# Antibody Fv substitutions against small, acid-soluble spore protein I

The surface that the Fv covered on small, acid-soluble spore protein I was a hydrophobic patch between helices, bordered by lysines, aspartates and short loops. All structures and outcomes described here were computed, and none was measured in an experiment.

Target sequence: MPITMDLRQAIVHKVHGKSEADLTDMIIGSVDGPEAALPGLGVILEIAWKHMSPNQQQDFVHLAHEQIDKIKPVPLT

Starting Fv: VH: QVQLVQSGAEVKKPGASVKVSCKAFGYTFTDYYIHWVRQAPGQGLEWVGWIIAKNGYTKYAQKFQGRVTMTRDTSISTAYMELSRLRSDDTAVYYCARSRRGFLDQPLDVWGQGTMVTVSS VL: DIQMTQSPSSVSASVGDRVTIACRASQDISDELNWYQQRPGKAPQLLIYAASSLQSGVPSRFSGSGSGTDFTLTINSLQPEDFATYYCQQDFYTPWTFGGGTKLEIK

Here is the predicted structure of the unmutated complex.
Amino acid sequence: MPITMDLRQAIVHKVHGKSEADLTDMIIGSVDGPEAALPGLGVILEIAWKHMSPNQQQDFVHLAHEQIDKIKPVPLT
Amino acid sequence: QVQLVQSGAEVKKPGASVKVSCKAFGYTFTDYYIHWVRQAPGQGLEWVGWIIAKNGYTKYAQKFQGRVTMTRDTSISTAYMELSRLRSDDTAVYYCARSRRGFLDQPLDVWGQGTMVTVSS
Amino acid sequence: DIQMTQSPSSVSASVGDRVTIACRASQDISDELNWYQQRPGKAPQLLIYAASSLQSGVPSRFSGSGSGTDFTLTINSLQPEDFATYYCQQDFYTPWTFGGGTKLEIK
């Protein structure tokens, strides 16, 4: 059985060495995509978040908070 | 099954335009990129560009920038490539092919049958 | 742009032989290399993606290896249907680029 890389590392391998323009294309390609496209967005956010200032973190959370309640959840049952 | 079906062969004169279609079957069209790749007679493969089927975002190889336009109609799961100001060295088979989106591995896993475009004076 | 150099440009071999085809990228492309087979008059078909991952439905006699700049496609125990042209392709940076191809002919 081959040893598989964890998902976080798989995304890191995909983005390492990419330009800002390429990363922009990859983000655009993931937004509103299938579920399999979500881990890439998550890893990028995690990387950036760890290097944001507290003000940048607060601005990000504020923007997300403002938009979340505009999205109607699909019924669970 | 999953397949891409392209429009028929075209013969054009220099200076004209051509529009090739690529209809998707058997999968969720908007989950994928559609790429266009061409092959001149007896030559290798050359990437022309892609379109994200969901949102219409495009990227073109610099060589084709200004002459190529890629579009799609999601209601009929069809992608289009239009190439203008045709020259004799645009004579090639034009393939469409799909890849997954975003941060995923993006091989061209399904190809159309190809559309021969002949440009002759 | 990333240049992809394949070698050899052609190879003659017999059924049952082992063949290797090399592909070199002009810069580090990690494992973002794909291999395609093209039979005469047909569209290319995916064989290997991410340098070494075998596409579903592709026989196990095909294998890929390498990372960085140097990549290899290996075909073990050639079959009659394997006589075709093989292309490597990088999907690391746009424009995506292909190698010049390797034509595998029957000896």

Binder residues are marked HC (heavy chain) or LC (light chain), and unmarked residues belong to the target. Numbering is sequential along each chain and follows no antibody scheme.

In the starting model, HC Phe103 lay on the hydrophobic patch, while CDR-H2 covered Asp25 and Ile28. HC Asp105 and LC Glu32 faced the target's lysines. Each mutant was built on and compared with the reference, meaning the best design up to that point.

## 1. LC S30R

LC Ser30, in CDR-L1, only grazed His13. The complex bearing S30R was predicted to be about as tight as the reference, and the substitution was not kept. The arginine lay against His16 and hydrogen-bonded to its backbone and side chain. The cost of ordering a long, flexible side chain may have offset those bonds.

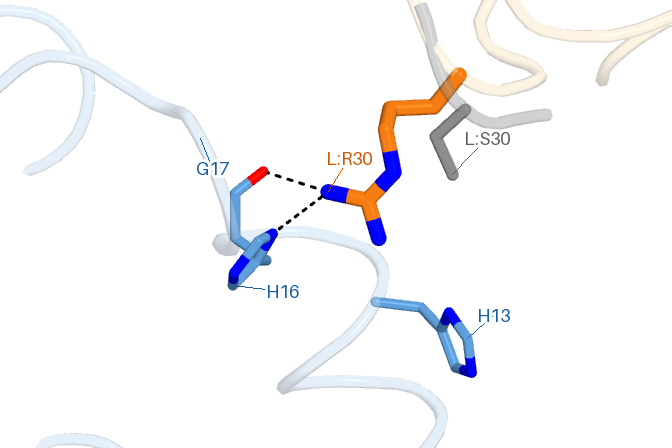
LC S30R is shown with the old side chain in gray, the new one in orange, and target His13, His16 and Gly17 in blue. Throughout, dashed lines are the polar contacts of just the one model drawn; only those that persist from model to model count as bonds in the text.

## 2. HC N55Y

HC Asn55, in CDR-H2, made marginal contact with Ile28. In predicted binding, N55Y made the Fv inferior to the reference, so the asparagine stayed. The tyrosine could not be placed reliably, which left the cause open, although a ring may be too bulky for this spot.

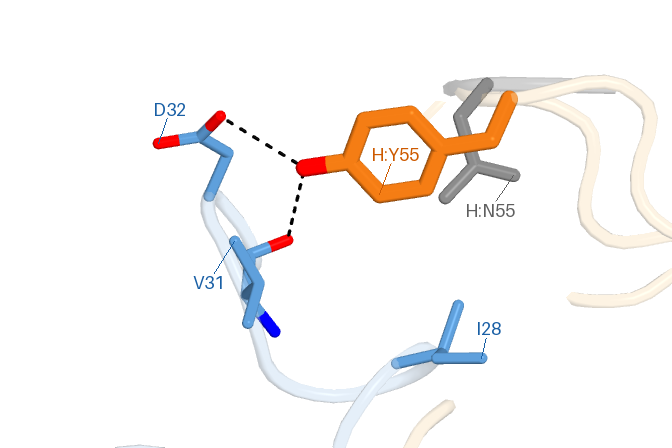
HC N55Y is shown with target Ile28, Val31 and Asp32.

## 3. LC T94N

LC Thr94, in CDR-L3, scarcely reached Asp22. Predicted affinity for the T94N mutant stayed about the same, and the reference stood. The asparagine hydrogen-bonded to Asp22 and Asp25, but the salt bridge from LC Glu32 to Lys18 disappeared, among other shifts. The gains and losses plausibly cancelled.

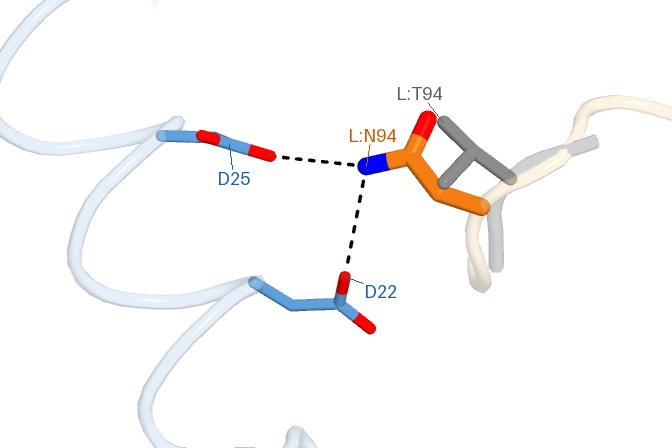
LC T94N is shown with target Asp22 and Asp25.

## 4. LC E32K

LC Glu32, in CDR-L1, rested against Lys14 and formed salt bridges with Lys14 and Lys18. With E32K, the target was expected to be held far more weakly, and the substitution was dropped. The model gave no dependable position for the new lysine. Reversing the charge probably turned attraction to the target's lysines into repulsion.

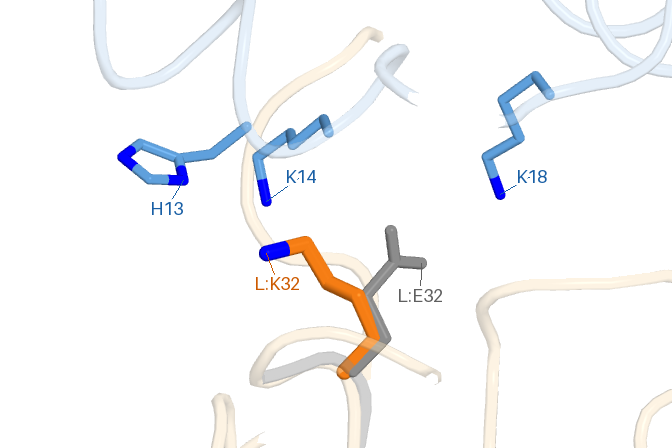
LC E32K is shown with target His13, Lys14 and Lys18.

## 5. HC Y57L

HC Tyr57, in CDR-H2, hydrogen-bonded to Asp25 and leaned on Ile28. The Y57L complex was modelled as looser than the reference and was set aside. The leucine's placement was uncertain. Leucine has neither a flat ring nor a polar group, and either could matter where a hydrophobic residue adjoins an acidic one.

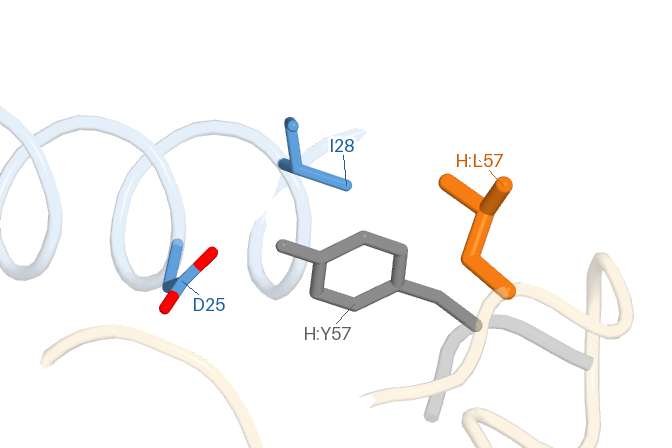
HC Y57L is shown with target Asp25 and Ile28.

## 6. HC K59Y

HC Lys59, also in CDR-H2, lay against Asp25 in a salt bridge. K59Y left the Fv far inferior to the reference in computed binding, so the lysine was retained. No trustworthy geometry emerged for the tyrosine. A neutral ring cannot supply the charge that paired with Asp25, which likely contributed to the large drop.

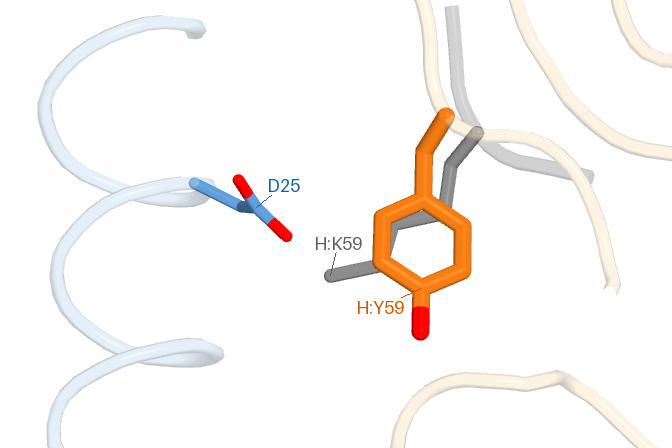
HC K59Y is shown with target Asp25.

## 7. HC K54Y

HC Lys54, in CDR-H2, merely brushed Asp32 in a target loop. Predicted affinity went up for K54Y, and this mutant became the reference. The tyrosine packed against Asp32. Elsewhere, HC Ile52 gained contact with Gly29 and HC Leu104 with Ala10 and Ile11, while HC Phe103 drew away from Ile11 and Ile27. The lysine had formed no salt bridge, so trading its charge for a broad ring probably cost little and covered the loop better.

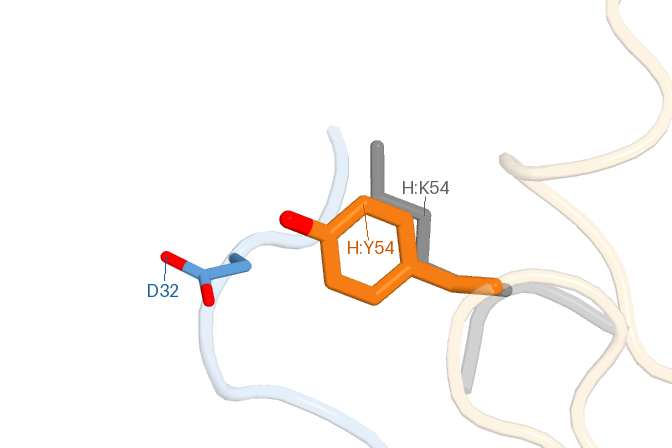
HC K54Y is shown with target Asp32.

## 8. LC Y93S

In the new reference, LC Tyr93 of CDR-L3 rested on Lys18. Adopting Y93S was predicted to tighten the hold on the target, and it was carried forward with HC K54Y. The serine hydrogen-bonded to Asp22, LC Ser30 bonded to His13, and HC Phe103 picked up Ile27 and Leu41, although LC Phe92 lost contacts with Lys14 and Lys18. A small hydroxyl side chain suits a carboxylate, and removing the ring may also have let nearby loops settle.

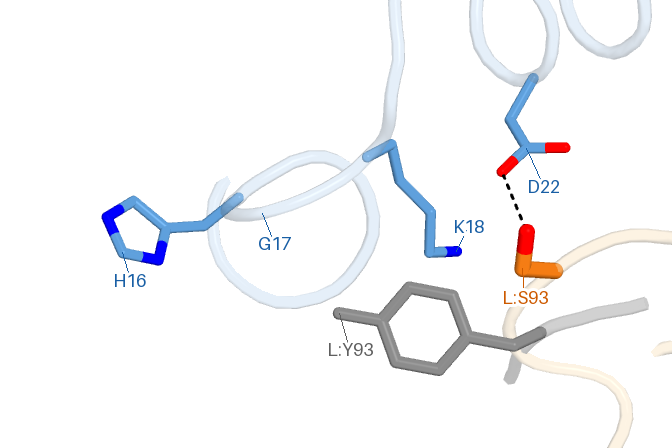
LC Y93S is shown with target His16, Gly17, Lys18 and Asp22.

## 9. HC R101V

HC Arg101, in CDR-H3, lay on Gly29 and hydrogen-bonded to the backbone of Gly29 and Val31, where a helix gives way to a loop. The complex with R101V was predicted to be looser, and the reference was unchanged. The valine touched only Pro34, which apparently did not repay the lost hydrogen bonds.

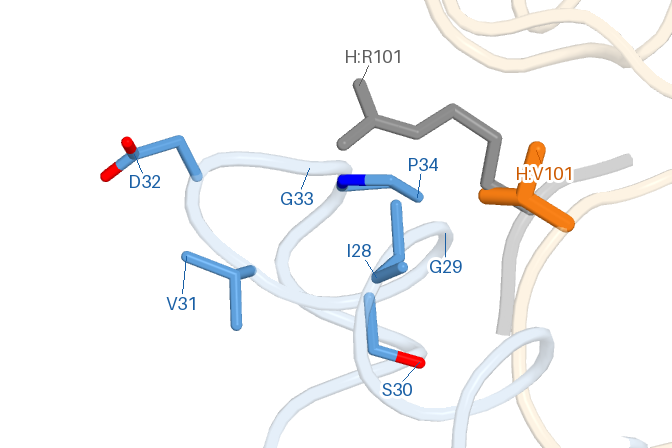
HC R101V is shown with the target stretch from Ile28 to Pro34.

## 10. HC D105P

HC Asp105, in CDR-H3, formed a salt bridge with Lys14. For modelled binding, D105P put the Fv below the reference, and it was discarded. The proline had no consistent contact with the target, and the bond from LC Ser30 to His13 also went. Removing the acidic partner of Lys14 was the simplest explanation, though proline may also have distorted the loop.

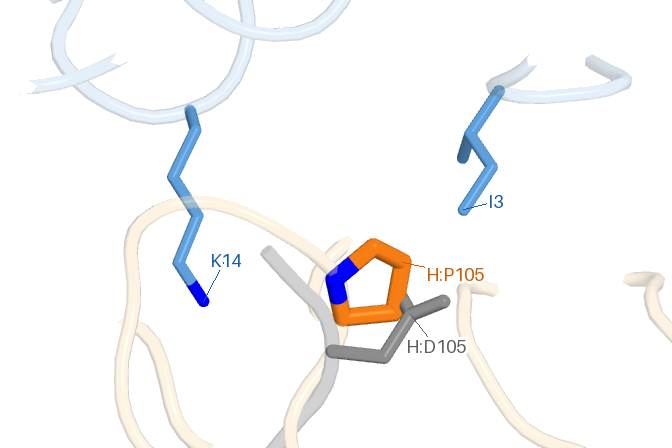
HC D105P is shown with target Ile3 and Lys14.

## 11. HC I52V

HC Ile52, in CDR-H2, sat against Ile28. Predicted affinity went down with I52V, so the isoleucine remained. The valine only skimmed Gly29, while HC Tyr57 gained contact with Asp25. Being one carbon smaller, valine seemed unable to maintain the hydrophobic contact with Ile28.

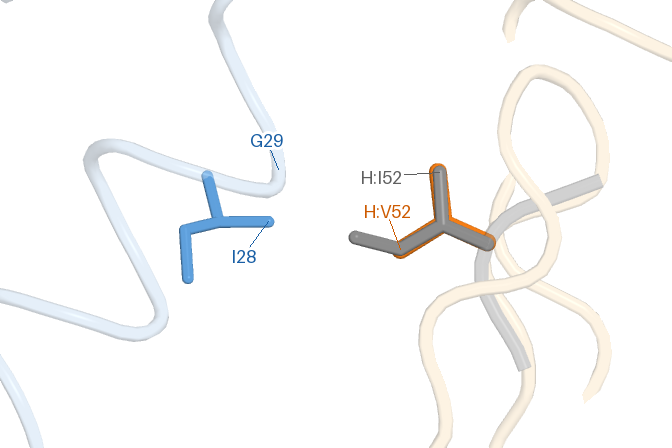
HC I52V is shown with target Ile28 and Gly29.

## 12. HC R101Q

HC Arg101 still bonded to the backbone of Gly29 and Val31 in the reference. An Fv carrying R101Q was expected to hold the target more weakly and was not taken further. The glutamine kept the Gly29 bond and touched Gly29 and Pro34, but missed Val31. HC Ile52 also lost Ile28, and HC Phe103 lost Ile27, suggesting that the partial replacement loosened neighbouring packing.

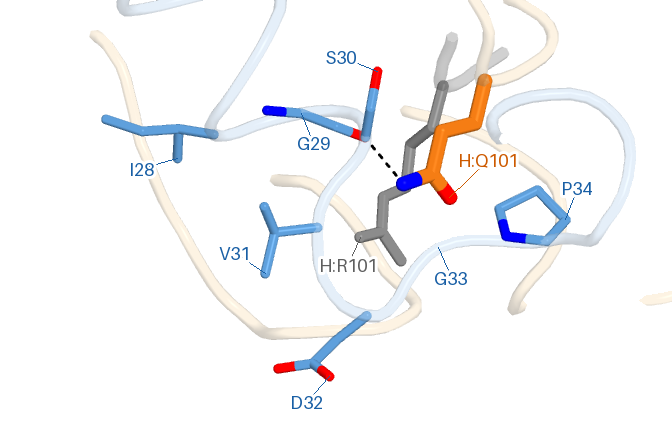
HC R101Q is shown with target residues Ile28 through Pro34.

## 13. HC N55T

HC Asn55 remained just within reach of Ile28. The N55T complex was computed to differ little from the reference, which stayed in place. The threonine made no lasting target contact, HC Tyr57 lost its bond to Asp25, and HC Phe103 left Leu41. Together with N55Y, this suggested that the position tolerated a small polar residue better than a large ring.

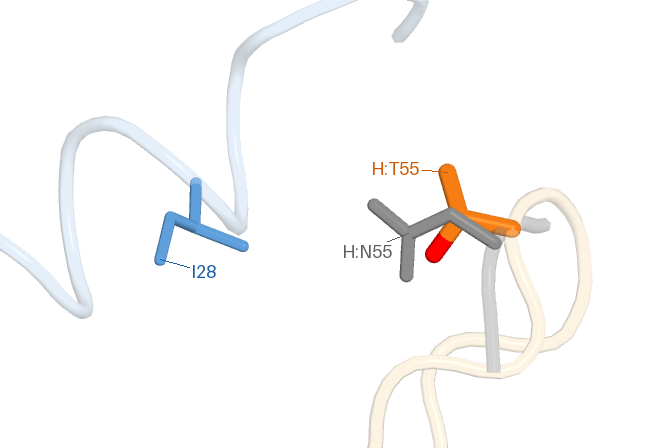
HC N55T is shown with target Ile28.

## 14. HC R101P

This substitution again removed the HC Arg101 side chain and its bonds to the Gly29 and Val31 backbone. In predicted binding, R101P made the Fv superior to the reference, and the mutant took its place. The proline nestled against Pro34 and Ala37. HC Tyr33 and HC Tyr54 both met Gly29, the latter bonding to its backbone, while HC Phe103 lost Leu41.

Valine and glutamine had also touched Pro34, so that contact alone could not explain the gain. Proline may have helped by reaching Ala37 and fixing CDR-H3 in a shape that let the tyrosines take over at Gly29.

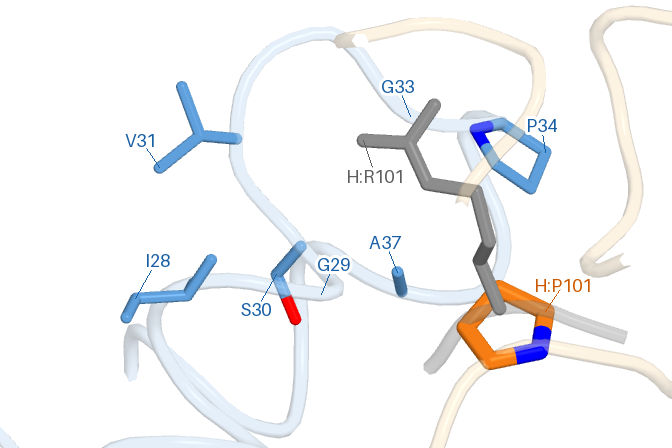
HC R101P is shown with target residues including Gly29, Val31, Pro34 and Ala37.

## 15. HC Y57H

HC Tyr57 now contacted only Ile28. Predicted affinity for Y57H was essentially unchanged, and the tyrosine was kept. The histidine also lay on Ile28, although HC Leu104 lost Ala36. Given the poorer result with leucine, a flat ring appeared to be the useful feature here.

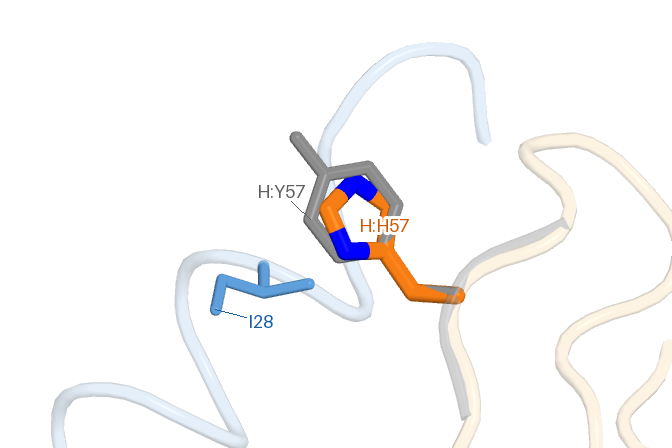
HC Y57H is shown with target Ile28.

## 16. HC L104M

HC Leu104, in CDR-H3, rested on Ala36. With L104M, the target was expected to be held about equally tightly, so the reference did not change. The methionine made the same contact, and its similar size and hydrophobicity probably made it an even exchange.

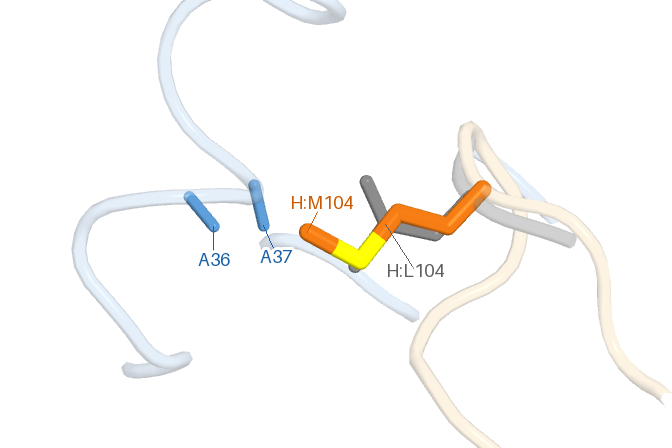
HC L104M is shown with target Ala36 and Ala37.

## Final design

The best design carried HC K54Y/R101P and LC Y93S. Its predicted binding ranked far above that of the starting Fv, and its interface was modelled with moderate confidence.

Final Fv: VH: QVQLVQSGAEVKKPGASVKVSCKAFGYTFTDYYIHWVRQAPGQGLEWVGWIIAYNGYTKYAQKFQGRVTMTRDTSISTAYMELSRLRSDDTAVYYCARSRPGFLDQPLDVWGQGTMVTVSS VL: DIQMTQSPSSVSASVGDRVTIACRASQDISDELNWYQQRPGKAPQLLIYAASSLQSGVPSRFSGSGSGTDFTLTINSLQPEDFATYYCQQDFSTPWTFGGGTKLEIK

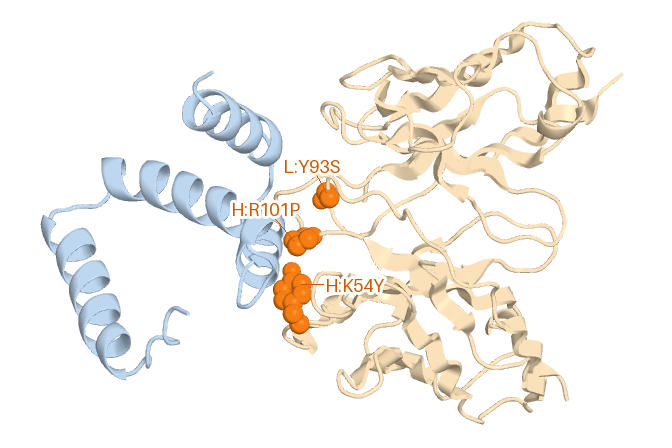
The whole final complex is shown with the target in pale blue, the binder in pale orange and the side chains that differ from the start as orange spheres.

## What the target wanted from a binder

The models centred on HC Phe103, which lay among Ile11, Val15, Met26, Ile27 and Ile44, although no substitution tested it. Around this core, the predictions favored complementary charges: acids at LC 32 and HC 105 for Lys18 and Lys14, and lysine at HC 59 for Asp25.

Along Ile28 to Ala37, they favored close packing, with isoleucine at HC 52, tyrosine at HC 54, an aromatic ring at HC 57, proline at HC 101, and leucine or methionine at HC 104. Small polar side chains suited HC 55 and LC 93, where serine reached Asp22.

The predictions argued most strongly against reversing the charge at LC 32 or trading the HC 59 lysine for tyrosine. They also disfavored proline at HC 105, valine at HC 52, tyrosine at HC 55, leucine at HC 57, and valine or glutamine at HC 101. Extra hydrogen bonds from arginine at LC 30 or asparagine at LC 94 brought no predicted benefit.